Redesigning a nanobody against a DUF1488 family protein

The target is a DUF1488 family protein from Rhodospirillales, possibly one domain of the full protein: MTFHIDDDASLCSIEILTEAVEMAFVPGVLELRTLRDALHDAMATKSADAVLLAYSAFSRVDREFRHRITHHALSLATIRRHAVGAPHPARRAS
The starting binder is a nanobody, with residues numbered sequentially along each chain as shown: QVQLVESGGGLVQVGGSLRLSCVVSGSISSDDRLGWYRQAPGKRREMVADIIGESFLVYAGSVKGRFTISRDNAKKTSYLQMNNVKPEDTGVYYCRLVDDNEYWGQGTQVTVSS

This is the structural model for those sequences.
């Protein structure tokens, strides 16, 4: 049975990882192309199977690229936190 | 080698809570994936939650808002907090660690009863 992901945290993670892969991308490295394509498919379909395939593709990328990708992703996540709501206490009205 | 040992499974009533633990023998890197997967009788094993590092979470839609994955790297332990459990949550829950290799625990049974 295939489930869709529909929570904001999961969708945000996929978006950030996709941007991080673009930042680390090297055109001649096939596993990076495979990972990039899988992440774009996961963003488009929002299916749990597509996300799992993208995470599996991440694990098949060489360790040095995995480290660079997670480093970029953490930097992007920090930027998003500051841009979304760091100085604005009324965001989300909660 | 790396070994994963799950604990915390058992019988729980519908609407109840359980906390599963997975102790990892060996080191955990910030690049590693940790995850929880489950298999109900007659069904394929499915993702419940997966995490890259400490921050990049994915949950199956069926557990959204009810389950939380976390990790404590000092204790080399992954947790799955299961709240408001439903009959469809019944199954064997497996911890998974992926680095250059893939490691699975032996599983822990969770049974949700009415």
């Amino acid at each position: 049975m295939t489930f869709h992901i529909d929570d904001d945290a999961s969708l945000c993670s996929i978006e950030i990882l996709t941007e991080a892969v673009e930042m680390a991308f090297v055109p001649g490295v096939l596993e990076l192309r495979t990972l990039r394509d899988a992440l774009h498919d996961a963003m488009a379909t929002k299916s749990a199977d597509a996300v799992l395939l993208a995470y599996s593709a991440f694990s098949r990328v060489d360790r040095e690229f995995r480290h660079r990708i997670t480093h970029h992703a953490l930097s992007l996540a920090t930027i998003r936190r500051h841009a979304v709501g760091a100085p604005h206490p009324a965001r989300r009205a909660s | 080698q790396v070994q994963l040992v799950e604990s915390g499974g058992g019988l729980v009533q519908v609407g109840g809570s359980l906390r599963l633990s997975c102790v990892v023998s060996g080191s955990i890197s910030s690049d590693d994936r940790l995850g929880w997967y489950r298999q109900a009788p007659g069904k394929r094993r499915e993702m419940v939650a997966d995490i890259i590092g400490e921050s990049f979470l994915v949950y199956a839609g069926s557990v959204k808002g009810r389950f939380t994955i976390s990790r404590d790297n000092a204790k080399k332990t992954s947790y799955l907090q299961m709240n408001n459990v439903k009959p469809e949550d019944t199954g064997v829950y497996y911890c998974r660690l992926v680095d250059d290799n893939e490691y699975w625990g032996q599983g822990t049974q969770v049974t949700v009863s009415s």
Every structure and every effect on binding described here is inferred by computation; none has been observed in an experiment.

The first design carries the mutation D99R. D99 sits in CDR3 of the binder, where it only grazes the target's S59 and R66. Due to D99R, the interaction is predicted to be severely undermined, and the starting binder remains the working design. The model finds no reliable placement for R99, so its contacts can't be read. A likely reason is charge: the mutation swaps an acid for a base close to a basic target residue.

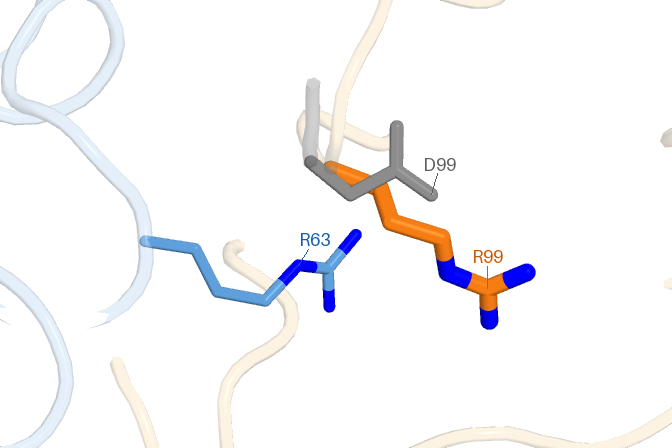
Close-up of D99R laid onto the earlier design's pose, near the target's R63, with the old side chain in gray, the new one in orange and the target in blue. These views use one predicted model apiece and draw its polar contacts as dashes; a bond that most other predictions lack is treated as absent in the text.

The next design tests D50G. D50, in CDR2, packs against the target's Y55. In this model, D50G appears to leave the binder far worse at binding the target, so the working design is unchanged. G50 has no trustworthy pose. Glycine has no side chain to offer Y55, which may be part of the cause.

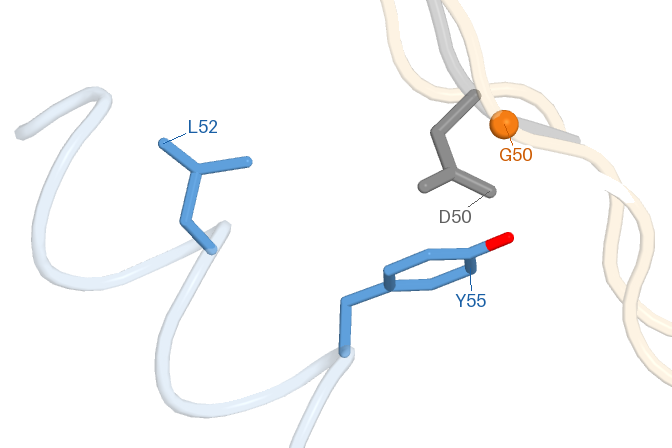
Close-up of D50G, near the target's L52 and Y55.

In the design with V98L, the mutation falls in CDR3, where V98 makes only slight contact with the target's S59. What is modelled here is a small change, one greasy side chain for a slightly larger one, yet it appears to impair binding to the target badly. The working design stays as it is. L98 can't be placed with confidence, and the contacts offer no clear explanation for so large a predicted loss.

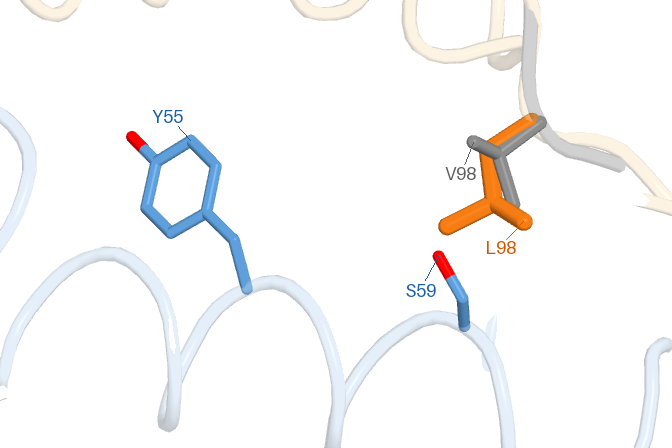
Close-up of V98L laid onto the earlier design's pose, near the target's Y55 and S59.

The mutation S55Q is in CDR2. S55 lightly touches the target's S13 and L74. The S55Q design is predicted to be a stronger binder, and it becomes the working design. Q55 now packs against L74. Glutamine is longer than serine, so it can probably cover more of that leucine.

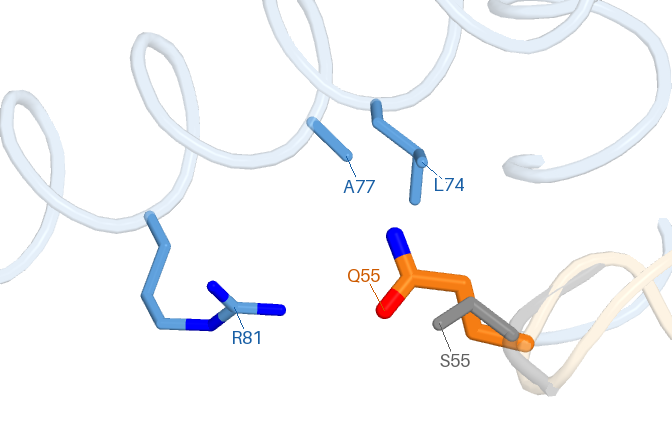
Close-up of S55Q, near the target's L74, A77 and R81.

The next design joins two mutations, R33W/V58A. R33, in CDR1, packs on the target's Y55 and F58 and hydrogen-bonds to S59. V58, in CDR2, packs on I5, S10, V51 and Y55. Due to R33W/V58A, the interaction is predicted to be heavily undermined, and the S55Q design is kept. Neither new residue has a dependable pose. The pair gives up a charged, hydrogen-bonding side chain and shrinks a greasy one, but this design can't show which change matters more.

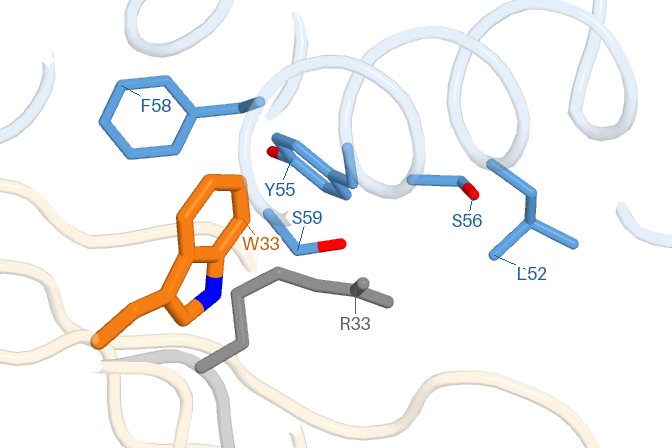
Close-up of R33W from the R33W/V58A design, near the target's L52, Y55, S56, F58 and S59.

Here R33W is tried alone, with V58 left in place. R33 has the same contacts as before: packing on Y55 and F58, and a hydrogen bond to S59. In this model, R33W appears to leave the binder far worse at binding the target, and the working design stands. W33 again lacks a reliable position. Tryptophan is bulky and uncharged, so it may fit poorly in the space that R33 occupies in this version of the binder.

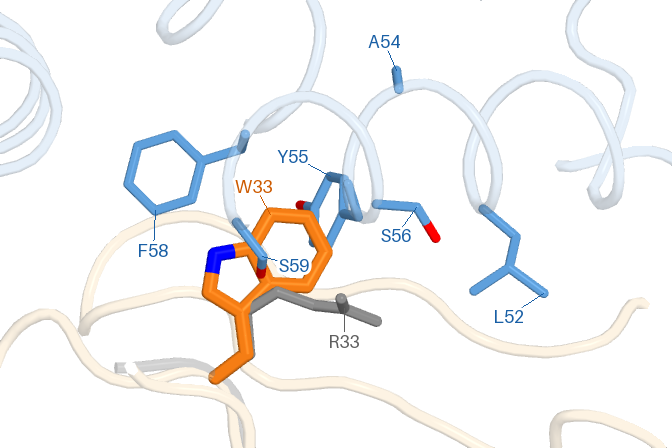
Close-up of R33W laid onto the earlier design's pose, near the target's L52, A54, Y55, S56, F58 and S59.

The next design carries V58A/V98D. V58 packs on the target's I5, S10, V51 and Y55, while V98 packs on S59. What is modelled in this case appears to impair binding to the target, though less drastically than the earlier losses. The S55Q design is retained. A58 keeps only Y55, and D98 still packs on S59. The backbone of L57 gains a hydrogen bond to Y55, and Y59 now packs on the target's D7. The smaller A58 covers less of the target, which may contribute, but the two mutations aren't separated.

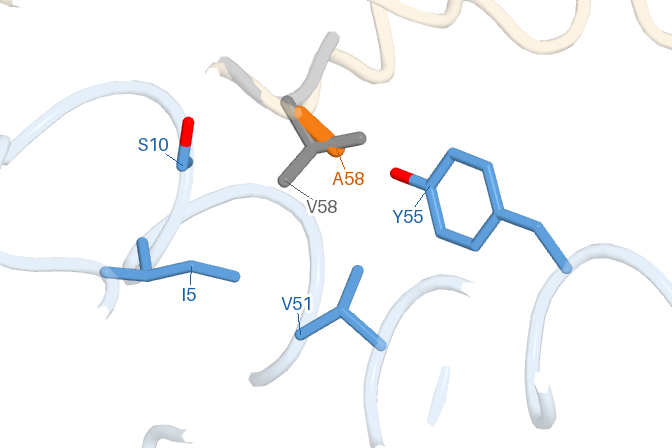
Close-up of V58A from the V58A/V98D design, near the target's I5, S10, V51 and Y55.

V58A returns with a different partner in D50S/V58A. Both positions are in CDR2: D50 packs on Y55, and V58 packs on I5, S10, V51 and Y55. The D50S/V58A design is predicted to be a far stronger binder, and it becomes the working design. S50 just brushes Y55, and A58 packs on Y55 alone. Elsewhere, the binder's D32 forms a salt bridge with the target's R66, the backbone of L57 hydrogen-bonds to Y55, and K64 trades its contacts with D6 and D7 for a salt bridge with D8. The mutated residues themselves touch less, so the predicted gain may come from how the rest of the interface resettles. Credit belongs to the pair, not to either mutation alone.

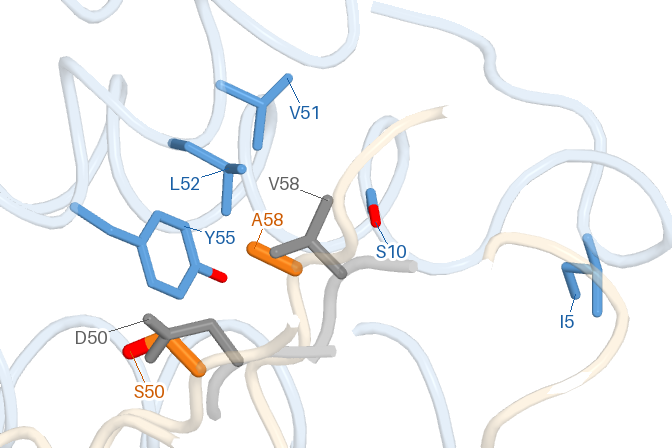
Close-up of D50S/V58A, near the target's I5, S10, V51, L52 and Y55.

The next mutation is I52F, also in CDR2. I52 packs on the target's Y55 and F58. Due to I52F, the interaction is predicted to be strongly undermined, so the D50S/V58A version carries on. No confident position emerges for F52. Phenylalanine is larger than isoleucine, and a tightly filled spot may not have room for it.

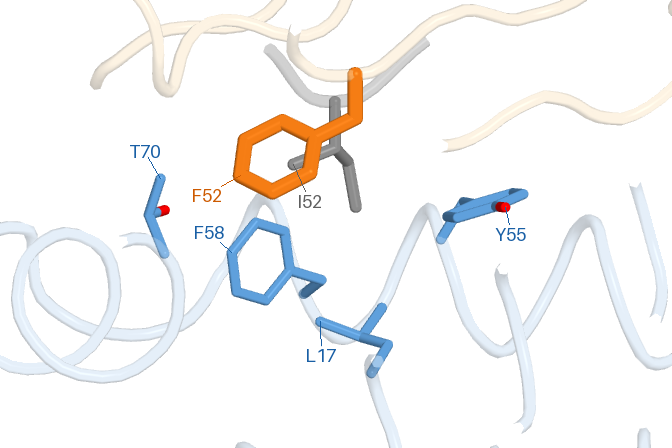
Close-up of I52F, near the target's L17, Y55, F58 and T70.

S50W revisits a position that has already changed. S50 has only a faint contact with the target's Y55. In this model, S50W appears to leave the binder much worse at binding the target, and the working design keeps S50. The pose of W50 is too uncertain to interpret. Replacing a very small side chain with the largest one probably causes crowding.

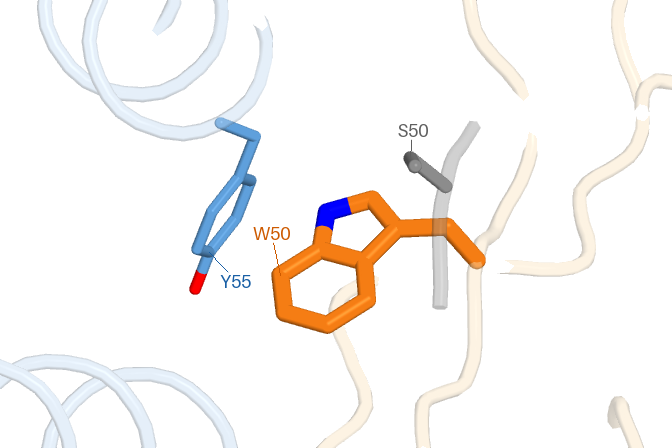
Close-up of S50W, near the target's Y55.

D100E keeps the charge but lengthens the side chain. D100, in CDR3, packs on the target's R63 and forms a salt bridge with it. What is modelled here appears to impair binding to the target severely, and D100 stays. E100 makes only marginal contact with R63 and R66, the salt bridge is gone, and F56 no longer packs on L74. The shorter acid seems to suit this spot better, so negative charge alone may not be enough.

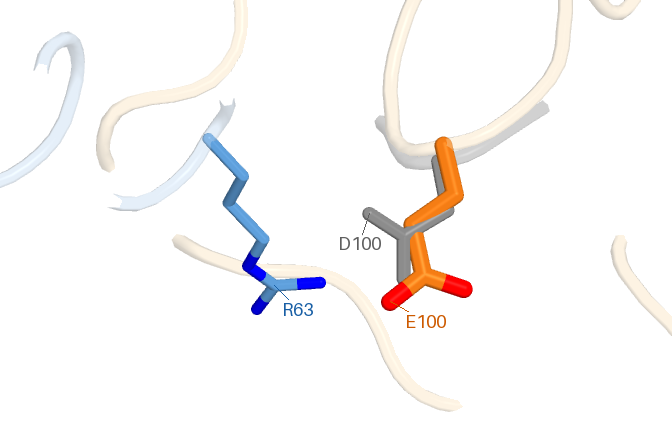
Close-up of D100E, near the target's R63.

The next design places arginine at position 98. V98 packs on the target's S59. The V98R design is predicted to be a far weaker binder, and the working design is unchanged. R98 can't be located reliably. Its positive charge may be unwelcome on a target surface that already presents R63 and R66.

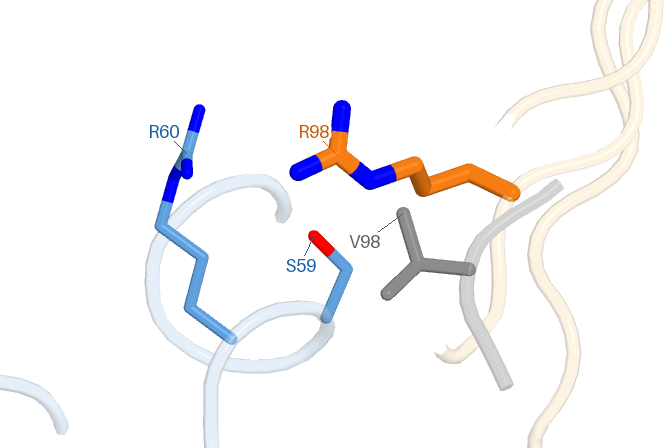
Close-up of V98R, near the target's S59 and R60.

D31N/D99L removes two acids at once. D31, in CDR1, packs on the target's T70. D99, in CDR3, forms a salt bridge with R66, and its backbone also hydrogen-bonds to R66. Due to D31N/D99L, the interaction is predicted to be severely undermined, and both aspartates are kept. Neither replacement has a clear pose. Leucine can't form a salt bridge with R66, a plausible part of the loss, though the share due to D31N is unknown.

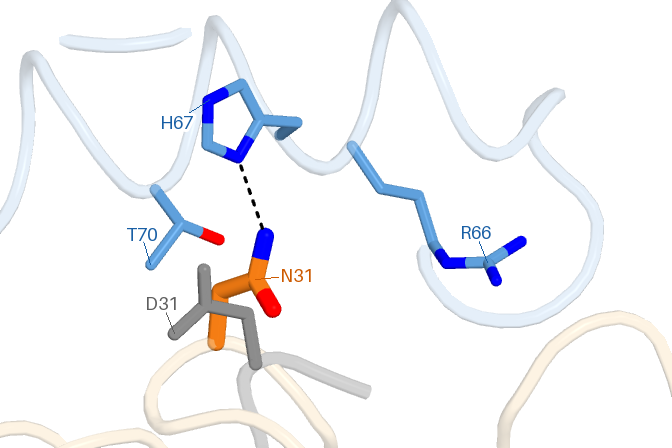
Close-up of D31N from the D31N/D99L design, near the target's R66, H67 and T70.

The next design combines A58S/D100T. A58 packs on the target's Y55, while D100 packs on R63 and forms a salt bridge with it. In this model, A58S/D100T appears to leave the binder far worse at binding the target, so the working design holds. The positions of S58 and T100 remain unresolved. Threonine has no charge to pair with R63, which may explain some of the damage, but the effect of A58S can't be separated from it.

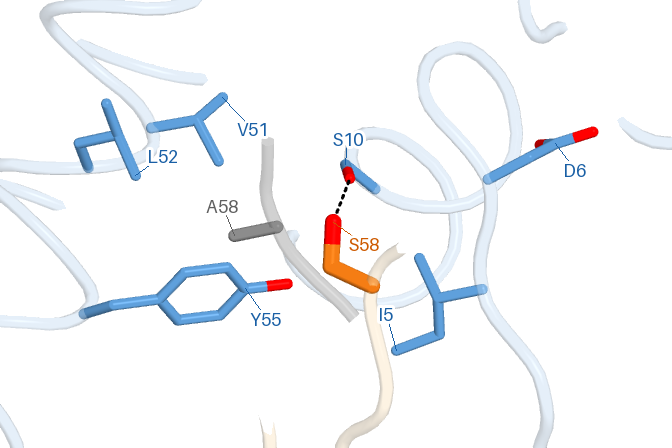
Close-up of A58S from the A58S/D100T design, near the target's I5, D6, S10, V51, L52 and Y55.

I52V trims the side chain that I52F enlarged. I52 packs on the target's Y55 and F58. What is modelled in this case appears to impair binding to the target greatly, and I52 stays. V52 has no dependable placement. Valine is slightly smaller than isoleucine and may fill the space less well.

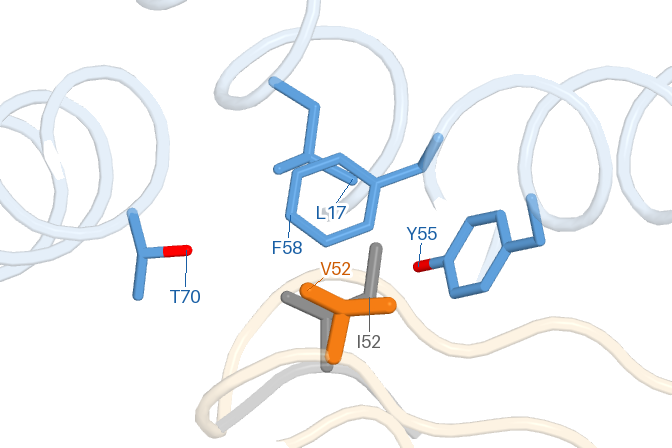
Close-up of I52V laid onto the earlier design's pose, near the target's L17, Y55, F58 and T70.

R33W now appears in a binder that already has S50 and A58. R33 packs on the target's Y55, and its side chain hydrogen-bonds to the backbone of Y55 and to S59. The R33W design is predicted to be a stronger binder, and it becomes the working design. W33 keeps a hydrogen bond to the backbone of Y55 and packs on F58 and S59. Around it, S29 and S30 now pack on R63, and D32 packs on R66. In exchange, D31 loses T70, while F56 loses L17 and its backbone hydrogen bond to Y55. The earlier R33W/V58A design differs from this one only in having D50 instead of S50, so the small, uncharged S50 may be what lets the large aromatic ring fit.

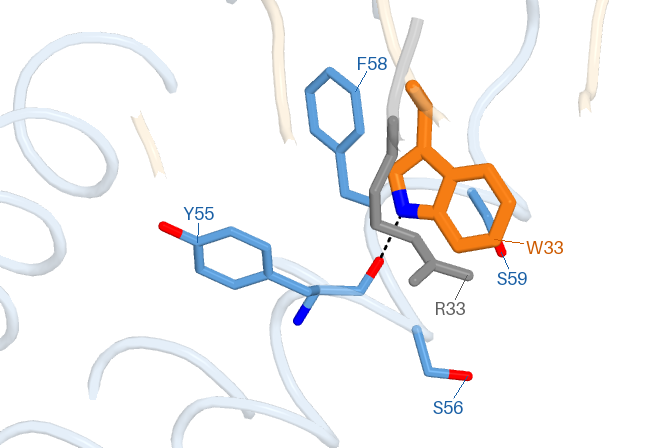
Close-up of R33W in the binder carrying S50 and A58, near the target's Y55, S56, F58 and S59.

The next design carries I52L/F56S, both in CDR2. I52 packs on the target's L17, Y55 and F58, and F56 packs on S13, I16, Y55 and A73. Due to I52L/F56S, the interaction is predicted to be badly undermined, and the working design is retained. Neither new side chain is placed with confidence. Serine is small and polar, a poor substitute for phenylalanine's broad greasy surface, though I52L may also contribute.

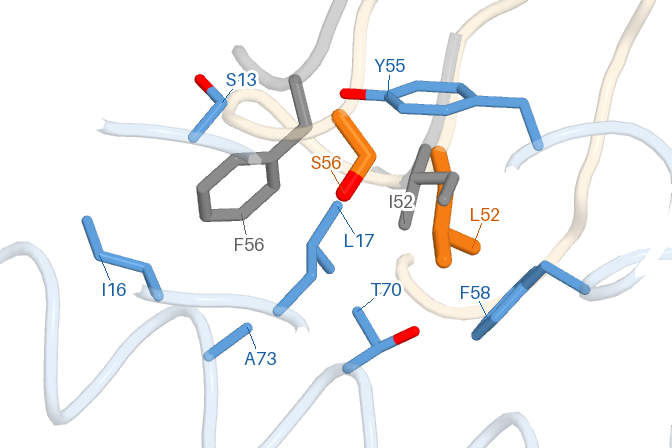
Close-up of I52L/F56S laid onto the earlier design's pose, near the target's S13, I16, L17, Y55, F58, T70 and A73.

That is the last design, and the overall best is the one that carries R33W/D50S/S55Q/V58A relative to the start. It is predicted to bind far better than the starting nanobody: QVQLVESGGGLVQVGGSLRLSCVVSGSISSDDWLGWYRQAPGKRREMVASIIGEQFLAYAGSVKGRFTISRDNAKKTSYLQMNNVKPEDTGVYYCRLVDDNEYWGQGTQVTVSS

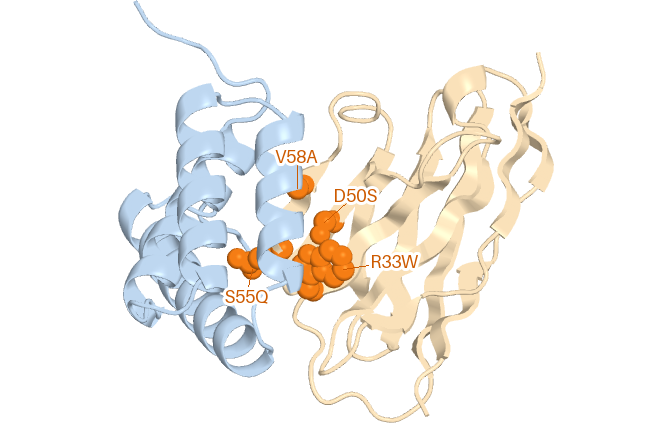
The whole complex, with the target in pale blue, the binder in pale orange and the side chains that differ from the start as orange spheres.

Taken together, the predictions favor a binder with a greasy center and an acidic edge. At the center, I52 packs on the target's L17, Y55 and F58, and F56 packs on S13, I16, Y55 and A73. Position 52 looks exacting: phenylalanine and valine are each predicted to do much worse, and leucine fails alongside F56S. F56 is best kept large and aromatic, although its only test came with I52L.

At the edge, the target's R63 and R66 favor acids. D99 and D100 both pair with R63 in the best design, and D32 pairs with R66. Basic or greasy replacements at 99 are predicted to fare badly, as is glutamate at 100, so length seems to matter as well as charge. V98, beside these residues, is best left alone: leucine and arginine are each predicted to be harmful, and aspartate does worse in combination with V58A.

Around Y55, the predictions favor small side chains at 50 and 58, but as a set. S50 and A58 were gained together, glycine at 50 fails in the original setting, and tryptophan at 50 fails later. W33 is favored only once S50 and A58 are both present. At 55, a longer polar side chain such as glutamine helps cover L74. The broader lesson is to retest a failed mutation when its neighbors change, and to avoid adding positive charge near the target's arginines or bulk at position 50.